Nanobody variants against a MerR regulator

The target is a DNA-binding transcriptional MerR regulator from Actinomycetes.

Target sequence: MRIGELSAATGVSSRSLRYYEQQGLLRSRRTANGYREYEPDAVEQVAFIQDLFSAGLSSKVIRDSLPLAGHTRTEADCSALLTRVREVRDELARQELRLAQRRKTLDSYLAGEATPRGMLAASPRQAADSTAD

Starting nanobody, numbered sequentially rather than by an antibody scheme: EVQLVESGGGVVQPGGSLRLSCAASGFTISDYSMYWYRQAAGIERELIATIVAWGIIGYVDSVKGRFTISRDNSENTMYLQMNSLRAEDTGLYYCARRKRPLSPRFYWGQGTLVTVSS

Structure prediction before any mutation:
């Protein structure tokens, strides 16, 4: 498929696709007329690259973990990239938990169920706190 | 276990149509990128069509406009509708799934033969 077709299928500009190729993230070949041509699975590759960029991975991290230009991707290359993807996913999951807790706190105030901070010390206050008076 | 079973191959005249099916088991087809490959005699397997898990589709130029990849998630089956068949479309057709995301290793079906001859 030509670069314009890949651009239309993926929603990624031709300029970005050429950038991906320059960075070794995407591979093409030349036709007899000199046009870039991509394999059909380039749509999967571009979609994946876009997802990784949207998730906050840098082009360097993606390139170092999934080198595409000049050689065949190995299982080790895939494993390294998936490890990085898991790390980012786990951080996003932690951020979700933090946001959920913040929302629950505000829900409590709106329901009138939040207890003033001082009244949450139903167990004995820390001995240091009591003696520091 | 992952299994892929192709069907629907046969003998057709030039200009004819066939619909290939790839029945998947051991995984949910909509969670994975799926592939159609073909292999003519004396030639390496050629990737001809891809459907990404969330629906983006790619074709090789030689089949674009003639072949349509699709899937029915309720039947856990991928399809390849082949129209305006030509002699050069003759070959063994395989469906495939990557073993892991972007892995160079695939699960393969056994293939279904398509012969285009007058």
């Amino acid at each position: 498929m030509r670069i314009g077709e890949l651009s239309a299928a993926t929603g990624v500009s031709s300029r970005s696709l050429r950038y991906y190729e320059q960075q070794g993230l995407l591979r093409s070949r030349r036709t007899a007329n000199g046009y870039r041509e991509y394999e059909p699975d380039a749509v999967e590759q571009v979609a994946f690259i876009q997802d990784l960029f949207s998730a906050g991975l840098s082009s360097k991290v993606i390139r170092d973990s999934l080198p595409l230009a000049g050689h065949t991707r190995t299982e080790a290359d895939c494993s390294a990239l998936l490890t990085r993807v898991r790390e980012v996913r786990d951080e996003l999951a932690r951020q979700e938990l933090r946001l959920a807790q913040r929302r629950k706190t505000l829900d409590s105030y709106l329901a009138g169920e939040a207890t003033p901070r001082g009244m949450l010390a139903a167990s004995p206050r820390q001995a240091a706190d009591s003696t520091a008076d | 276990e992952v299994q892929l079973v192709e069907s629907g191959g046969g003998v057709v005249q030039p200009g004819g149509s066939l619909r290939l099916s790839c029945a998947a088991s051991g995984f949910t087809i909509s969670d994975y990128s799926m592939y159609w490959y073909r292999q003519a005699a004396g030639i390496e397997r050629e990737l001809i069509a891809t459907i990404v898990a969330w629906g983006i589709i790619g074709y090789v130029d030689s089949v674009k406009g003639r072949f349509t990849i699709s899937r029915d998630n309720s039947e856990n089956t991928m399809y390849l509708q082949m129209n305006s068949l030509r002699a050069e479309d003759t070959g063994l057709y395989y469906c495939a799934r990557r073993k892991r995301p972007l892995s160079p290793r695939f699960y393969w079906g056994q293939g279904t033969l398509v012969t285009v001859s007058s």

Every structure and binding outcome here is a computed prediction, not a measurement.

The first mutant carries I57M in the binder's CDR2, where Ile57 only grazes target Ala9 and Val43. Predicted binding strength seems lower than for the starting design, which remains the running best. The mutant cannot be placed reliably on the target, and such faint original contacts do not explain the loss.

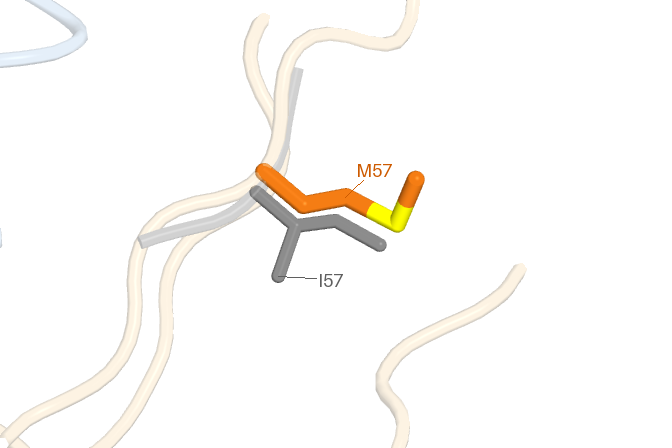
The I57M swap, with the old side chain gray and the new one orange; target residues, blue in close-ups, are too distant to be drawn here. Throughout, dashed lines are the polar contacts of just the one model drawn; the description keeps to bonds found in a majority of the models.

L102F changes a CDR3 leucine that rests against target Glu44, Phe48 and Arg73 and makes a backbone hydrogen bond to that arginine. With this swap, binding is expected to improve. Phe102 keeps those contacts and also reaches target Leu81, although binder Trp54 loses its packing on target Ala47 and Asp51. The larger ring probably fills the hydrophobic space around target Phe48 and Leu81 more fully. This mutant becomes the running best.

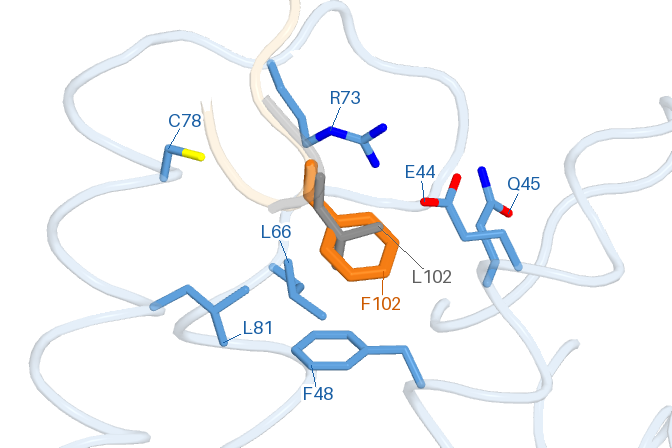
L102F among target Glu44, Phe48, Arg73 and Leu81.

The next mutant combines Y59K, P101I and P104Y. In CDR2, Tyr59 brushes target Met1 and Pro40, while in CDR3, Pro101 sits on target Leu82 and Pro104 lies along target Arg73, Thr74 and Glu75. The modelled bond with the target is much weaker than in the running best. No dependable bound structure emerges. Removing two prolines may loosen the shape of CDR3, but the three swaps cannot be judged separately.

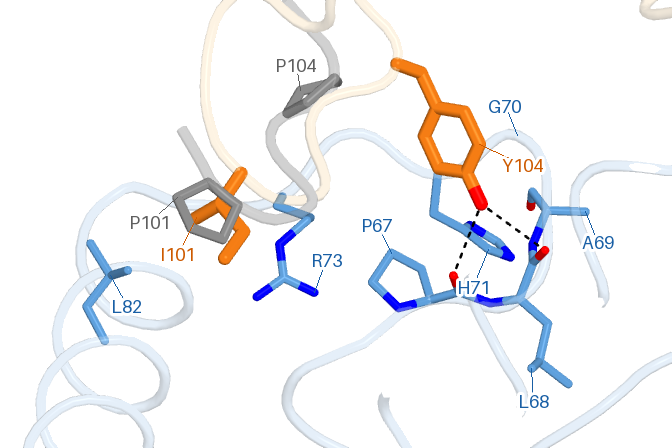
P104Y and P101I with target residues including Leu68, His71, Arg73 and Leu82.

G58V and P104D come together. Gly58 in CDR2 is just within reach of target Met1, Pro40 and Val43, and binder Pro104 meets the target stretch from Arg73 to Glu75. Computed binding strength is far lower than for the running best. The new contacts are uncertain. Valine may crowd a spot that suits glycine, and aspartate may be repelled by target Glu75.

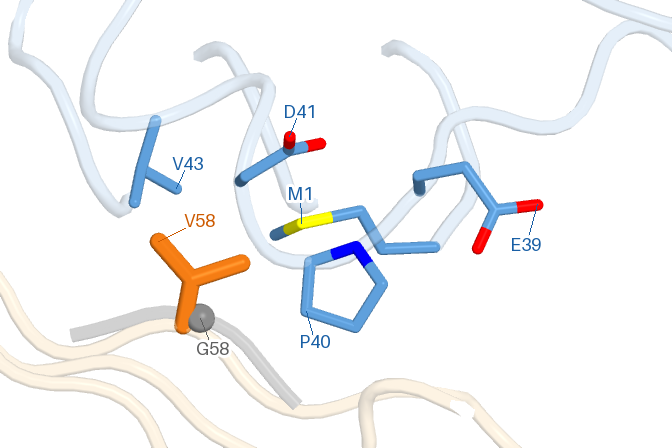
G58V laid onto the earlier design's pose, near target Met1, Pro40 and Val43.

F102R replaces the CDR3 ring that contacts target Glu44, Phe48, Arg73 and Leu81. If this swap were made, binding would be severely compromised, according to the prediction. The model gives no trustworthy placement. Although arginine could in principle pair with target Glu44, its charge is probably a poor match for the nonpolar Phe48 and Leu81 and the positive Arg73 of the target.

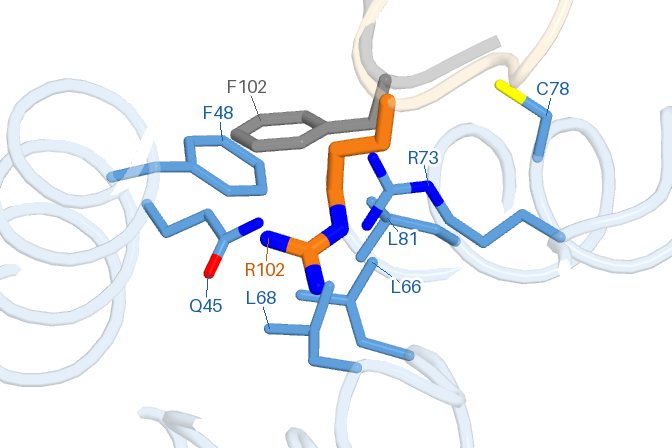
F102R superimposed on the earlier design's pose, with target Phe48, Arg73, Cys78 and Leu81.

R100K alters a CDR3 arginine that forms a salt bridge with target Glu75 and a hydrogen bond with target Ser79. The predicted bond with the target is much weaker than in the running best. Where the lysine would sit is unresolved. Since the charge is unchanged, the likely difference is arginine's longer reach and its flat guanidinium group, which can donate hydrogen bonds to well-separated partners.

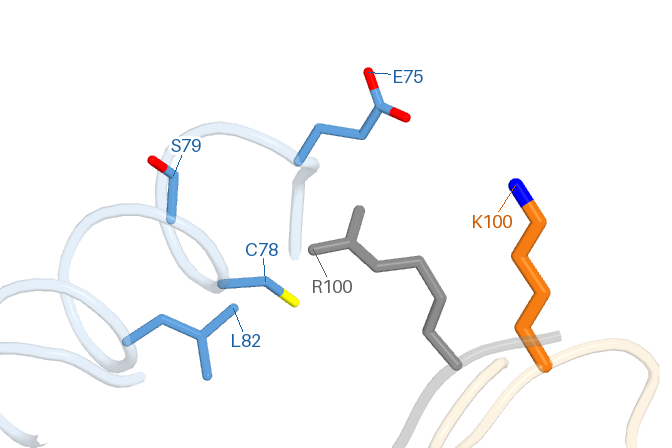
R100K beside target Glu75, Cys78, Ser79 and Leu82.

R100N, P104Y and R105Y all fall in CDR3. Binder Arg100 and Arg105 both form salt bridges with target Glu75, Arg100 also bonds to target Ser79, and binder Pro104 lies against target Arg73 to Glu75. Binding strength for this mutant is predicted to be far below that of the running best. Its bound arrangement is unclear. Losing both positive partners of target Glu75 is a plausible cause, though replacing the proline may also contribute.

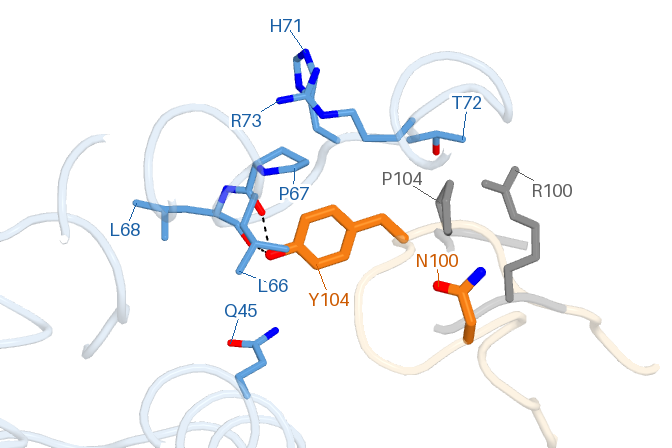
P104Y and R100N with target residues including Gln45, Leu68, His71 and Arg73.

Another mutant joins G58N, R100Y and F102I. Binder Gly58 lightly touches target Met1, Pro40 and Val43, Arg100 holds target Glu75 and Ser79, and Phe102 covers the patch around target Phe48 and Leu81. With these swaps, binding is expected to be badly compromised. No reliable contacts can be read. The mutant gives up two CDR3 side chains whose individual replacement is already costly in the predictions, which may be enough to explain it.

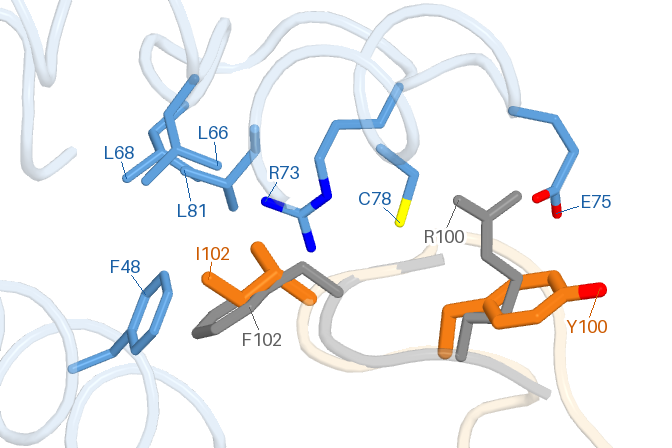
F102I and R100Y laid onto the earlier design's pose, near target Phe48, Arg73, Glu75 and Leu81.

W54R and I56L both lie in CDR2. In the running best, Trp54 hardly reaches target Asp51, and Ile56 rests on target Ala9 and Val43. The modelled bond with the target is much stronger than in the running best. Arg54 forms a salt bridge with target Asp51, leans on target Ala47 and hydrogen-bonds to its backbone. Leu56 packs only against target Val43, and binder Thr50 loses its packing on target Asp41. Arginine plausibly suits this acidic helix better than a loosely placed tryptophan, but neither swap is tested alone. Both are carried forward in the new running best.

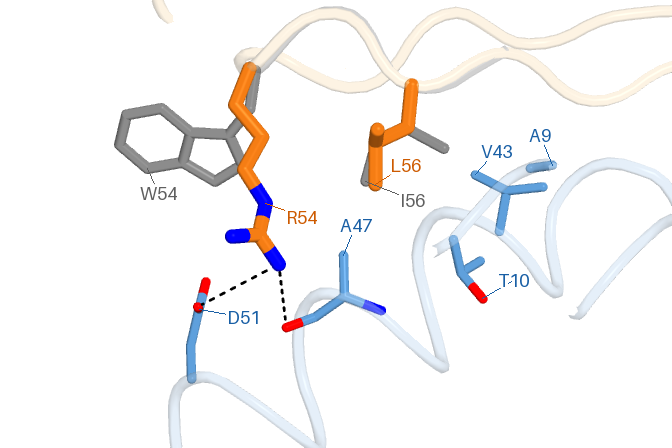
W54R and I56L with target Ala9, Thr10, Val43, Ala47 and Asp51.

G58L adds a side chain where the binder's glycine skims target Met1, Pro40 and Val43. Predicted binding strength is far lower than for the running best. Leu58 does pack against all three, and binder Phe102 picks up packing on target Glu44, but binder Ser33 and Leu47 lose theirs on target Glu44 and Asp41, respectively. The added bulk may wedge the surfaces out of alignment, which would also fit the mutants carrying valine or asparagine here.

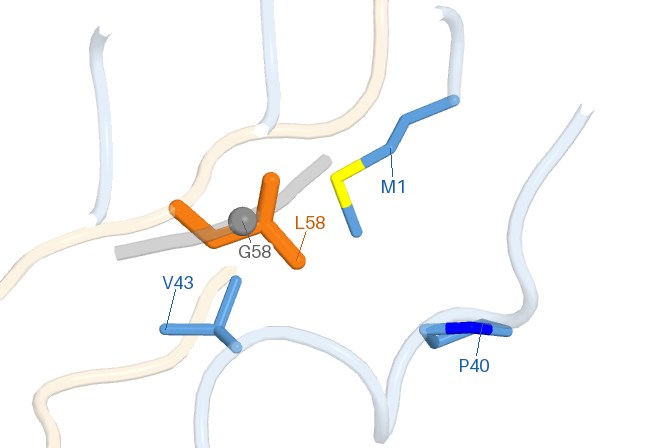
G58L next to target Met1, Pro40 and Val43.

P101F and R105S are paired in CDR3. Pro101 now makes only glancing contact with target Cys78 and Leu82, while Arg105 lies against target Glu75 and forms a salt bridge with it. If both swaps were made, predicted binding would be essentially untouched. Phe101 settles on target Phe48 and Leu82, Ser105 hydrogen-bonds to target Glu75, and binder Arg100 gains contact with target Cys78. New packing may offset the lost salt bridge, or neither may matter much. The running best stays as it is.

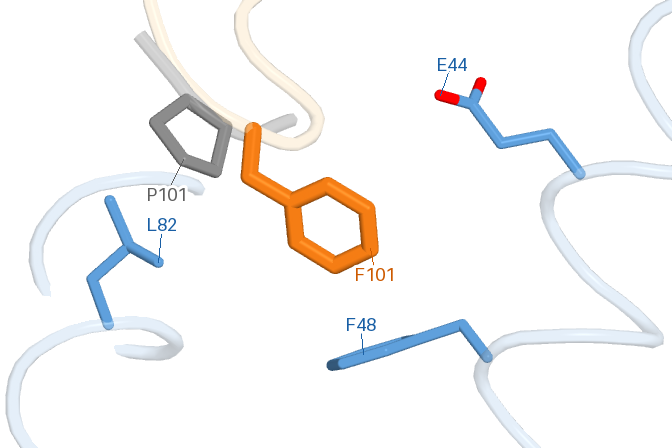
P101F with target Glu44, Phe48 and Leu82.

T50I, R54G and S103T span CDR2 and CDR3. Thr50 touches target Pro40, Arg54 engages target Ala47 and Asp51, and Ser103 hydrogen-bonds to target Glu75. The computed bond with the target is about as strong as in the running best. Ile50 spreads over target Pro40, Asp41 and Glu44, and Thr103 keeps the hydrogen bond. Gly54 has no lasting contact, and binder Ser33 and Leu56 lose packing on target Glu44 and Val43, respectively. Isoleucine may compensate for the missing arginine, or that arginine may matter less than its contacts suggest. These swaps are not kept.

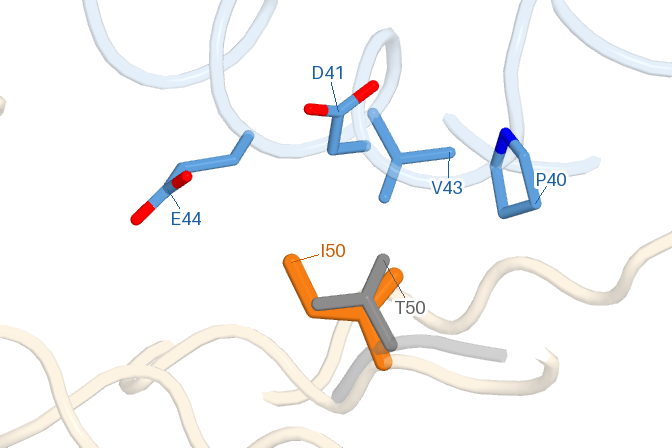
T50I with target Pro40, Asp41, Val43 and Glu44.

L56D, R98Q and S103K are made together. Leu56 in CDR2 sits on target Val43. In CDR3, Arg98 pairs with target Glu44 while lying near target Arg73, and Ser103 bonds to target Glu75. Modelled binding strength is far lower than for the running best. The complex has no well-defined geometry. A charge on a nonpolar contact, a lost salt bridge and a long side chain in place of a small hydroxyl could each be responsible.

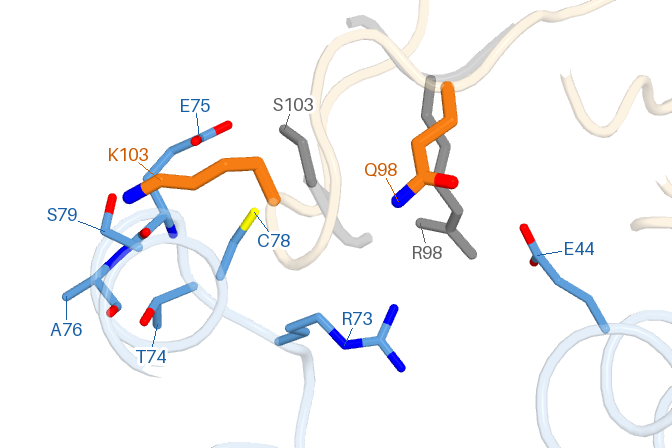
R98Q and S103K superimposed on the earlier design's pose, with target Glu44, Arg73, Glu75 and Ser79.

R98K changes only the CDR3 arginine that pairs with target Glu44 near target Arg73. With this swap, binding is expected to be about unchanged. Lys98 keeps both the salt bridge and the like-charged neighbour, suggesting that either positive side chain serves here, unlike at binder position 100. The running best retains Arg98.

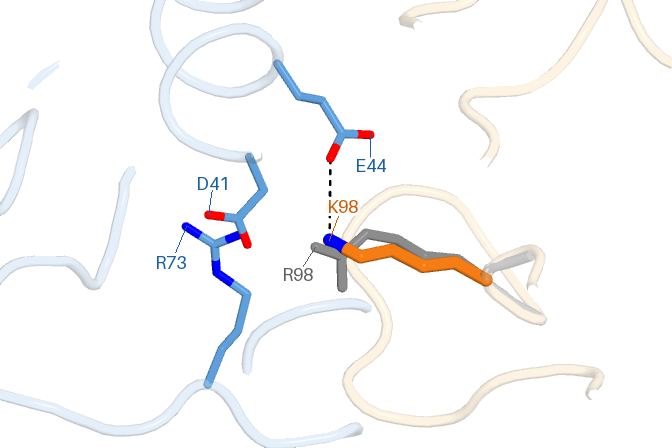
R98K near target Asp41, Glu44 and Arg73.

Y35N, V52T and R105K place one swap in each CDR. Tyr35 hydrogen-bonds to target Glu44, Val52 rests on target Val43 and Glu44, and Arg105 has both packing and a salt bridge with target Glu75. The predicted bond with the target is stronger than in the running best. Asn35 makes no persistent contact, Thr52 preserves the valine's packing, and Lys105 touches target Glu75 without the salt bridge. Binder Thr50, Arg100 and Phe102 gain packing on target Asp41, Cys78 and Glu44, respectively, while binder Ser33 loses packing on target Glu44 and binder Arg54 lets go of target Ala47. The swapped residues' own contacts do not explain the gain, which may reflect a resettling of the interface. All three swaps are kept.

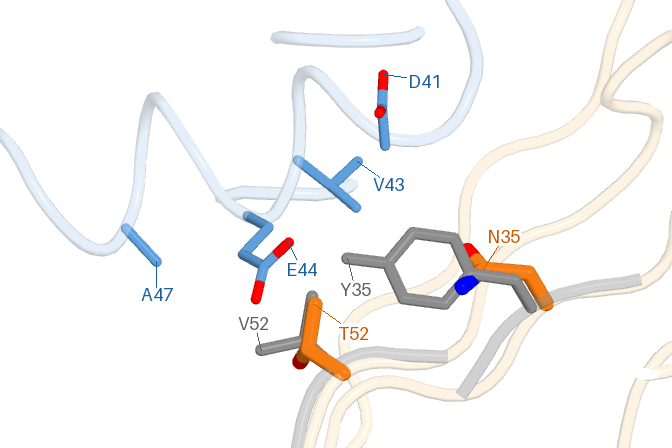
V52T and Y35N with target Asp41, Val43, Glu44 and Ala47.

This mutant is the best overall, carrying Y35N, V52T, W54R, I56L, L102F and R105K. It is predicted to bind far better than the starting design, with moderate confidence in its modelled interface.

Final sequence: EVQLVESGGGVVQPGGSLRLSCAASGFTISDYSMNWYRQAAGIERELIATITARGLIGYVDSVKGRFTISRDNSENTMYLQMNSLRAEDTGLYYCARRKRPFSPKFYWGQGTLVTVSS

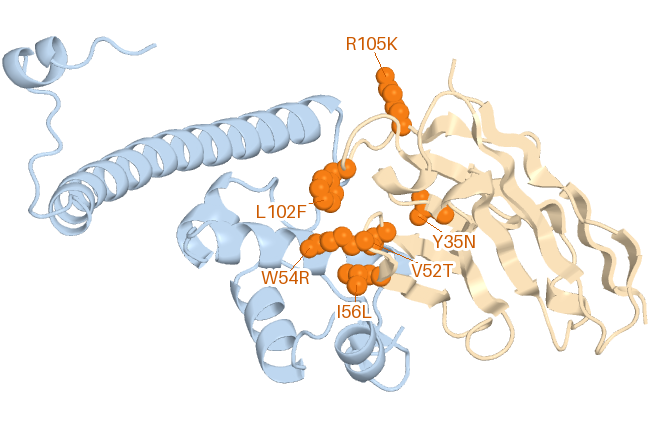
The whole final complex, with the target pale blue, the binder pale orange and the side chains that differ from the start as orange spheres.

Against this target, the predictions favor a CDR3 with phenylalanine at 102, covering target Phe48 and Leu81, and arginine at 100, reaching target Glu75 and Ser79. Binder position 98 accepts arginine or lysine facing the acidic Asp41 and Glu44 of the target, and a small hydroxyl side chain at 103 maintains the hydrogen bond to target Glu75. In CDR2, they favor Arg54 opposite target Asp51 together with Leu56 on target Val43, although a mutant with three swaps holds level without that arginine. Binder positions 35, 52, 101 and 105 tolerate some change in combination.

The predictions argue against bulk at binder Gly58, methionine at 57, lysine at 100 and arginine at 102. Keeping binder Pro104 is also prudent, since every mutant lacking it fares much worse, though it is never swapped alone.